Shaping a Minibinder Against ThiS

The binder covered a patch of β-strands and adjoining loops on ThiS, a thiamine biosynthesis protein from Helicobacter. This surface combined nonpolar side chains, exposed backbone groups and acidic residues. All structures and outcomes described here were computational predictions, judged at the interface rather than measured.

The target sequence was: MSGHILLNGKDYEIDEQVTILSLIKKLNITHKAMAIAVNTQVVKKPLWESYILQNGDEVEILDFVGGG

The starting design, a minibinder of 94 residues, was: SKEKKRIKKTILETLKEYKEYFDDLEKDLKALYKKSGGADRKEYKSQIKSVKHTKRKVKNIHDNPDFYVNRLASLGLGTEMNVRRYLFRKPAAQ

Co-folded model of the target and the binder:
């Protein structure tokens, strides 16, 4: 069953059981993600692999400057 | 007012979490930089610079919370949303 989140202020469709880590891997930004917050709370990097995103979650991804 | 006090408390608590996160990240990146060479070394240096820039934004809000509380209240936006937007704001295309 699919749902969606707000990703950096835009609707984004997600599949069942999507973790923060699987999301950023799908977006090909694993090496670029400096910080990730869900519903105003920063999620520490070790938790990204087990944090399951829910329908309606507000996700903010802060990238390192320069795309580098 | 009571609403502004609550907004200010929320801002300061949120900024404390961000500061702690970015302090730890900077420490980790500096350790990686010290052990690295070649292209990896250049990338870690760039990432450290990005973290320092973000920490400066966090500090600016922390040093002037009343101005941010007043502005956010006047705009009618959620405090956490506007702090996140300030931190995640992309460089202007101007």

The binder's first and second helices lay against target Met34, Ala35, Val42, Phe64 and Val65, while its fourth helix reached target Thr40 and Leu62. Each candidate was made from, and compared with, the current lead, which at first was the starting design.

The first candidate, K90E, reversed the charge of a fourth-helix lysine that had no lasting contact with the target. The model expected binding to hold. The glutamate found no partner either, which probably explained the indifference, although binder Thr54 lost its contact with target Met34. The swap was not kept.

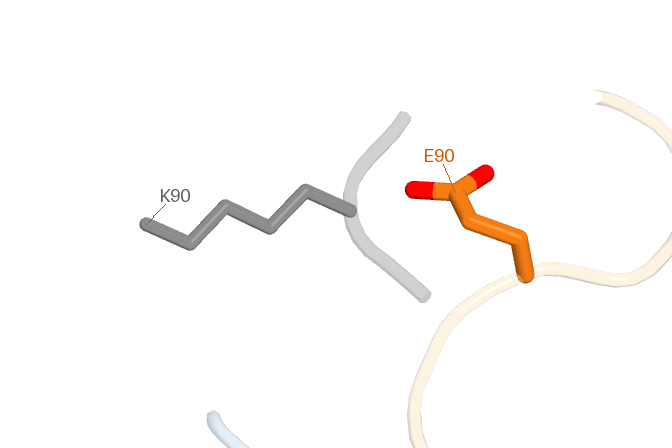
K90E, with the old side chain gray and the new one orange; target residues, blue in other close-ups, were too distant to draw. The close-ups each come from a single predicted structure, whose polar contacts are dashed; a bond that most other predictions lack is treated as absent in the text.

Y21H replaced a first-helix tyrosine that hydrogen-bonded to the backbone of target Met34 and rested against Ala35 and Val42. The prediction was a large regression from the current lead. The binder could no longer be placed reliably. Histidine is shorter than tyrosine and presumably could not reach the backbone while covering the same nonpolar surface.

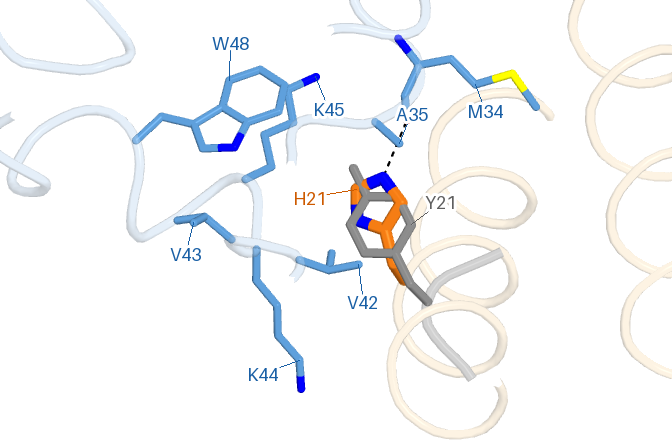
Y21H among target Met34, Ala35, Val42 and Lys44.

Q47L put leucine in place of a second-helix glutamine that lay against target Phe64. Predicted binding was far worse than that of the current lead, and no dependable arrangement emerged. Leucine ordinarily suits an aromatic neighbor, so the glutamine's shape or polar amide may have mattered beyond simple packing.

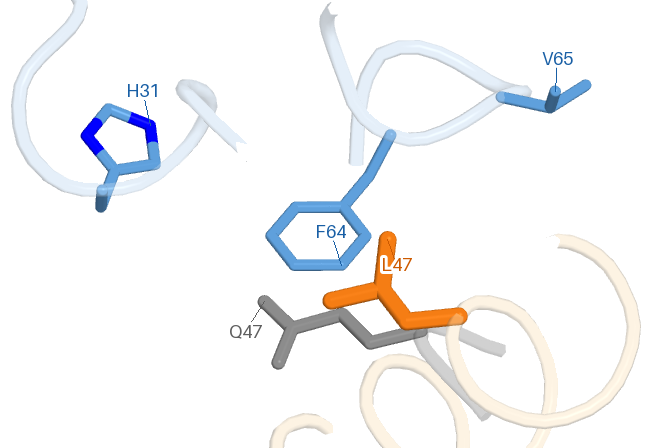
Q47L overlaid on the earlier pose, near target His31, Phe64 and Val65.

F22P exchanged the first-helix phenylalanine covering target Met34 and Ala35. The modelled interface was plausibly far less stable, and its geometry was uncertain. Proline removes the aromatic ring and also lacks the backbone NH that a helix uses for hydrogen bonding, so either loss could have been responsible.

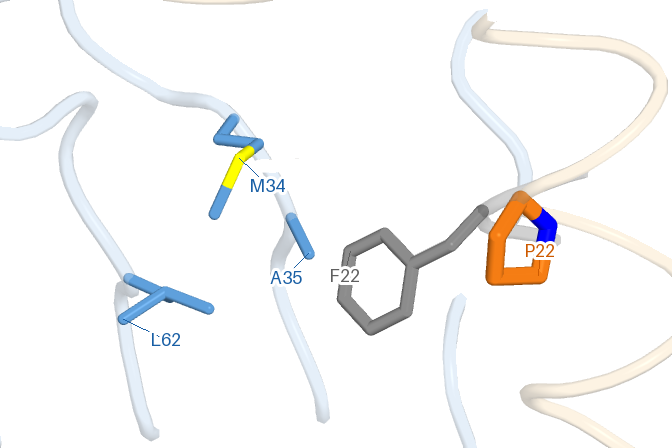
F22P overlaid on the earlier pose, beside target Met34, Ala35 and Leu62.

F22I+L25M changed the same phenylalanine along with binder Leu25, which touched target Met34 and Phe64 one turn farther on. The model expected binding to fall sharply and could not settle on a placement. Both new residues were nonpolar, suggesting that this patch required a particular shape, though neither swap could be blamed alone.

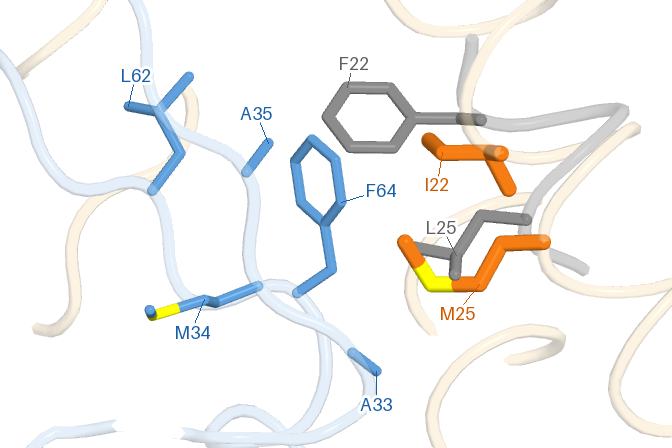
F22I+L25M facing target Met34, Ala35, Leu62 and Phe64.

Y21E+R84V altered the tyrosine bonded to target Met34 and a fourth-helix arginine resting on target Thr40. This candidate was a predicted regression from the current lead, with no trustworthy bound structure. A charge beside target Ala35 and Val42 was probably unfavorable, but the valine's share remained unknown.

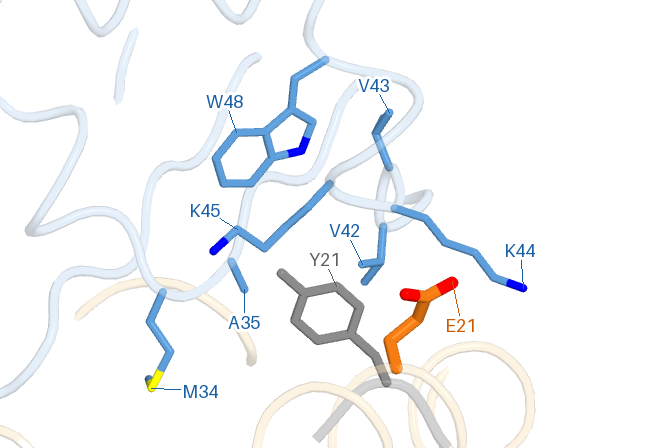
Y21E overlaid on the earlier pose, near target Met34, Ala35 and Val42.

S50N enlarged a second-helix serine that touched target Phe64 and hydrogen-bonded to the backbone of Val65. Computed binding was far worse than that of the current lead. The binder's position became uncertain, perhaps because asparagine was too bulky for so close an approach to the target backbone. The starting design still stood.

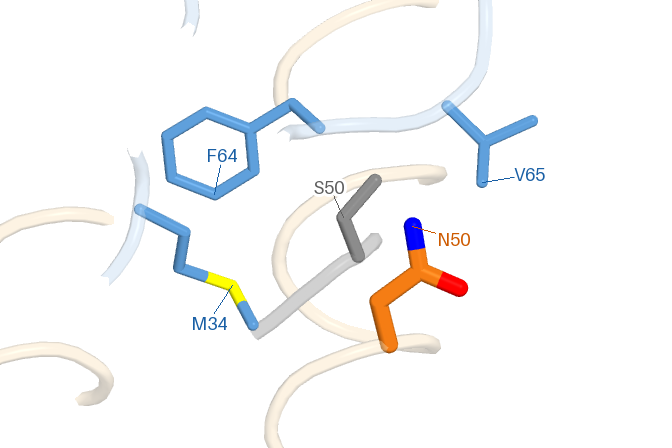
S50N beside target Met34, Phe64 and Val65.

R84Y placed a tyrosine where the binder's arginine had leaned on target Thr40. The modelled interface was plausibly more stable, and this candidate became the current lead. Tyr84 lay against target Ala37 and Glu60 and hydrogen-bonded to their backbones. Elsewhere, binder Tyr18 bonded to the backbone of target Thr40, binder Arg85 formed a salt bridge with target Glu60, and binder Phe88 met target Ala35. A ring tipped with a hydroxyl seemed to suit these strands, offering both packing and a polar partner.

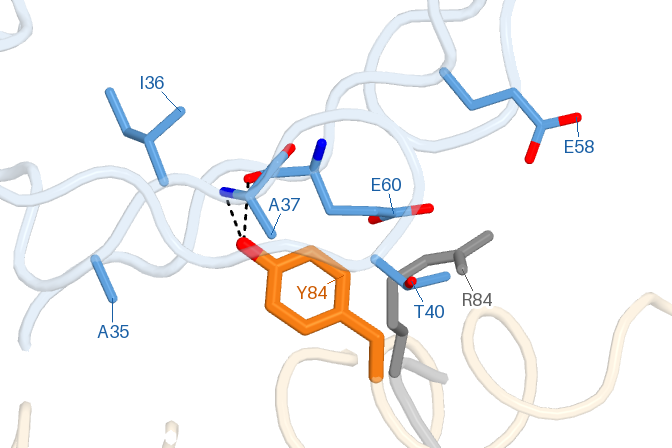
R84Y near target Ala37, Thr40 and Glu60.

M81Q replaced a fourth-helix methionine lying across target Asn39, Thr40, Glu58 and Glu60. Binding was expected to hold. The glutamine gave up that packing but hydrogen-bonded to target Glu58, apparently an even trade, and the methionine was retained.

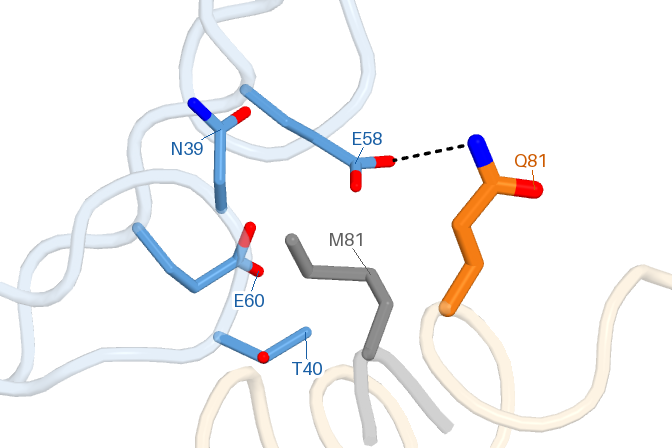
M81Q among target Asn39, Thr40, Glu58 and Glu60.

Y18F+M81Y changed that methionine together with binder Tyr18, which touched target Val42 and bonded to the Thr40 backbone. The pair was predicted to be a large step back from the current lead, and no reliable complex resulted. The missing hydroxyl at position 18, the rigid ring at 81, or both might have been the cause.

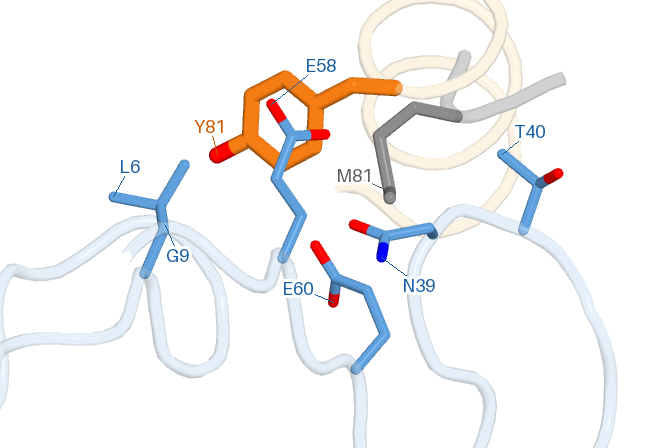
M81Y overlaid on the earlier pose, near target Asn39, Thr40, Glu58 and Glu60.

E80F+P91L changed two fourth-helix residues, a glutamate that grazed target Thr40 and a proline with no persistent target contact. Predicted binding was better than that of the current lead, and both swaps were carried forward. Phe80 made no lasting contact, and Leu91 only brushed target Leu62. However, binder Gln47 gained a hydrogen bond to the backbone of target His31, while binder Thr54 and Phe88 reached target Met34 and Val42, respectively. Binder Tyr18 and Tyr84 lost their bonds to target Thr40 and Ala37, and binder Met81 left target Glu58. Removing a helical proline may have let the binder settle differently, but neither swap was tested alone.

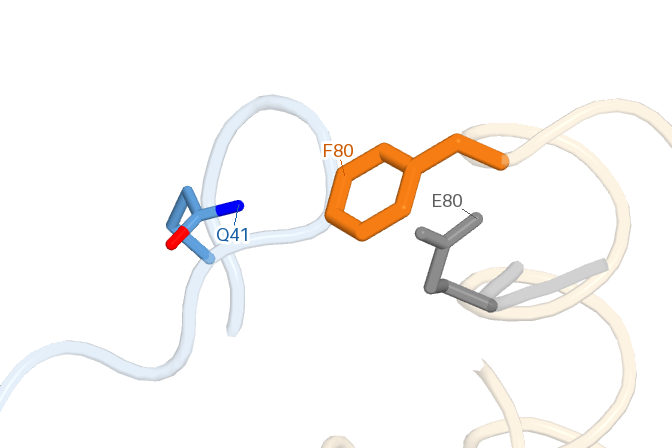
E80F near target Gln41, with the old binder overlaid on the new pose.

D24E+A92L altered binder residues that lightly touched target Lys44 and Leu62, respectively. The modelled interface was plausibly as stable as before. Glu24 had no regular partner, while Leu92 settled against target Leu62. The extra packing seemed to bring little net benefit, and the pair was dropped.

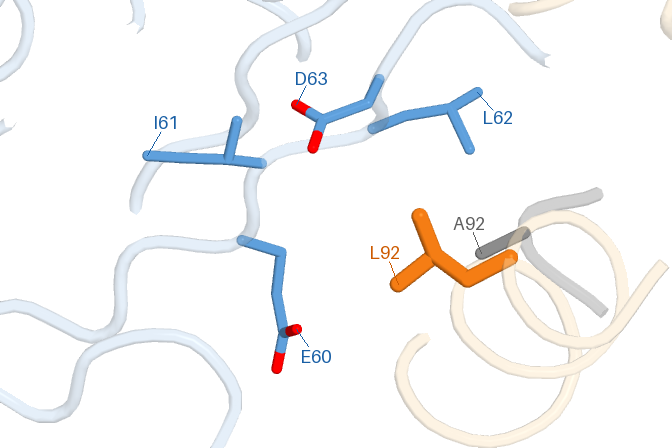
A92L alongside target Glu60, Ile61, Leu62 and Asp63.

L29A shortened a first-helix leucine that rested on target Phe64. The model expected binding to fall steeply. Alanine no longer reached the target, suggesting that covering this aromatic ring required a longer nonpolar side chain.

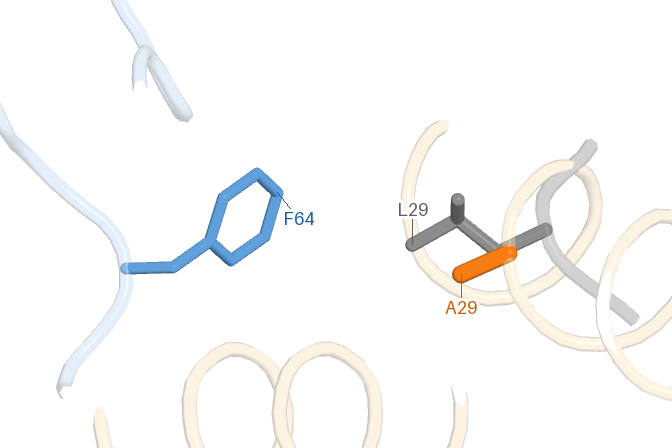
L29A opposite target Phe64.

R85H+Q94M replaced the binder arginine now salt-bridged to target Glu58 and the terminal glutamine that grazed target Val65. The computed result was a regression from the current lead. His85 hydrogen-bonded to target Glu58 and Glu60 and lay against the latter, Met94 had no stable contact, and binder Phe88 lost target Val42. A mostly neutral histidine was probably a poorer match for the acidic patch, although the swaps were not separated.

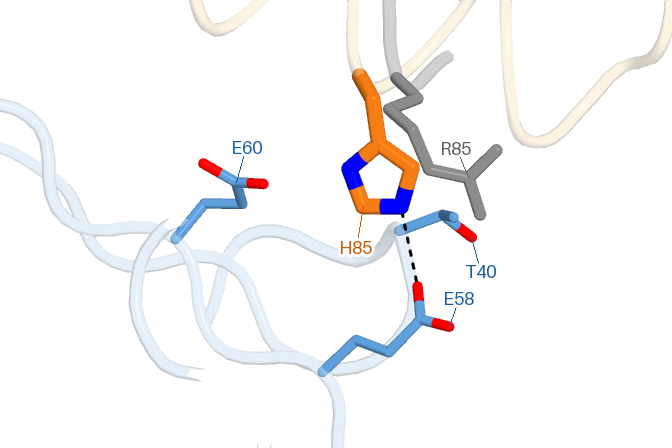
R85H near target Thr40, Glu58 and Glu60.

Q94I changed only that terminal glutamine beside target Val65. Predicted binding was on par with that of the current lead, which was retained. Isoleucine did not engage the target, so the chain's end appeared to contribute little.

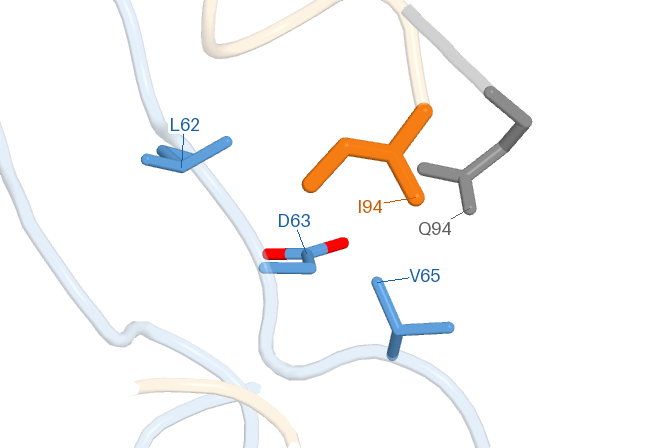
Q94I near target Leu62, Asp63 and Val65.

L29M returned to the binder leucine on target Phe64. In the model, the interface was plausibly as stable as before. Methionine preserved the contact that alanine had lost, supporting the inference that nonpolar reach mattered here more than exact shape. The leucine stayed.

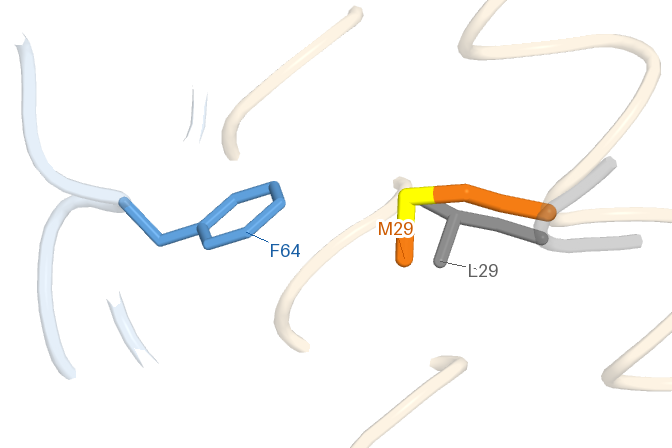
L29M opposite target Phe64.

L91I+A92M changed neighboring binder residues that each brushed target Leu62. Binding was expected to fall. Ile91 lost its contact, whereas Met92 lay against target Ile61 and Leu62. The β-branched isoleucine may have fitted the helix less well, but the contacts alone did not explain the decline.

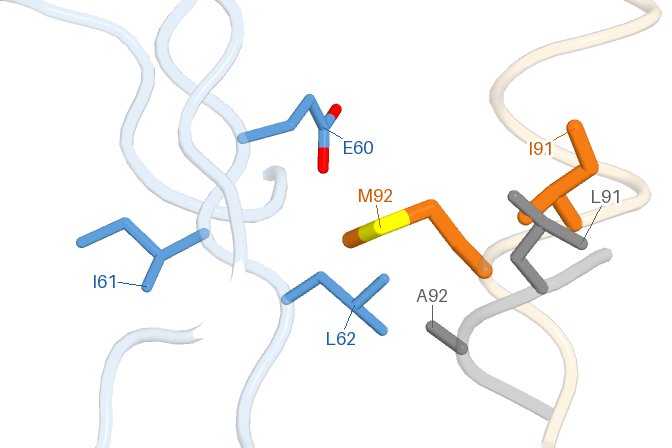
L91I+A92M beside target Glu60, Ile61 and Leu62.

Y84R restored the original arginine in place of a tyrosine that, in the current lead, simply rested on target Thr40. The prediction was a large improvement, and the swap was adopted. Arg84 kept that packing and hydrogen-bonded to target Gln41 and to both the side chain and backbone of Thr40. Binder Glu17 also bonded to the backbone of target Val42, while binder Met81 and Arg85 gained packing with target Asn39 and Glu58, respectively. The preference at position 84 thus seemed to depend on context: after E80F+P91L, tyrosine had lost its hold on the strands, and arginine could reach polar groups in the loop.

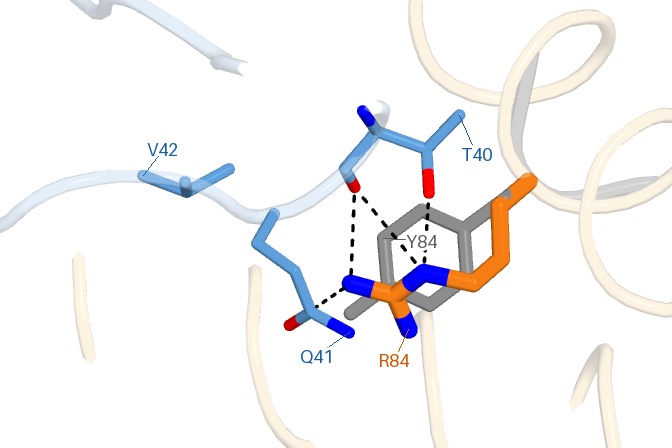
Y84R beside target Thr40, Gln41 and Val42.

E17Y replaced the first-helix glutamate newly bonded to the backbone of target Val42. Computed binding was on par with that of the current lead. Tyr17 kept that bond, added another to target Gln41, and lay against Val42 and Lys44. Binder Arg85 gained packing with target Thr40, but binder Arg89 lost its packing with target Glu60. The gains and losses may have cancelled, and the swap was not kept.

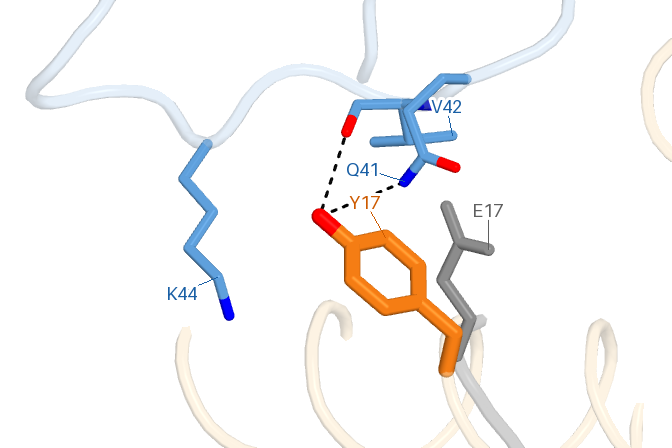
E17Y beside target Gln41, Val42 and Lys44.

The best design overall was the Y84R candidate: SKEKKRIKKTILETLKEYKEYFDDLEKDLKALYKKSGGADRKEYKSQIKSVKHTKRKVKNIHDNPDFYVNRLASLGLGTFMNVRRYLFRKLAAQ

Because position 84 had returned to arginine, this design differed from the start only by E80F+P91L. Its predicted binding was nevertheless far better, and its interface was modelled with confidence.

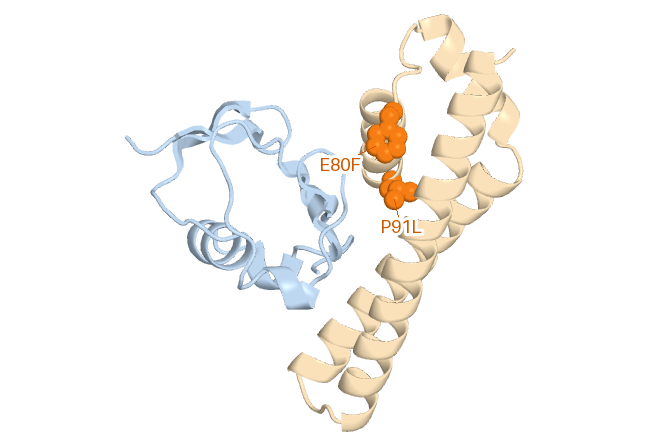
The final complex, with the target pale blue, the binder pale orange and side chains that differ from the start as orange spheres.

Taken together, the predictions favored close nonpolar cover for target Met34, Ala35 and Phe64, supplied by binder Phe22, Leu25, Val51 and a leucine or methionine at position 29. Around this core, they favored binder side chains that both packed and hydrogen-bonded to the target backbone: Tyr21 to Met34, Gln47 to His31 and the small Ser50 to Val65. On the fourth helix, the preferred design spread aromatic Phe88 across the target's strands and set positive Arg85 and Arg89 against the acidic patch of target Glu58 and Glu60. With binder Phe80 and Leu91 present together, arginine was favored at position 84 to engage target Thr40 and Gln41. The changes to avoid, according to the predictions, were proline at binder position 22, shorter side chains at 21 or 29, leucine at 47 and asparagine at 50, while added contacts at positions 17 and 92 brought no evident gain.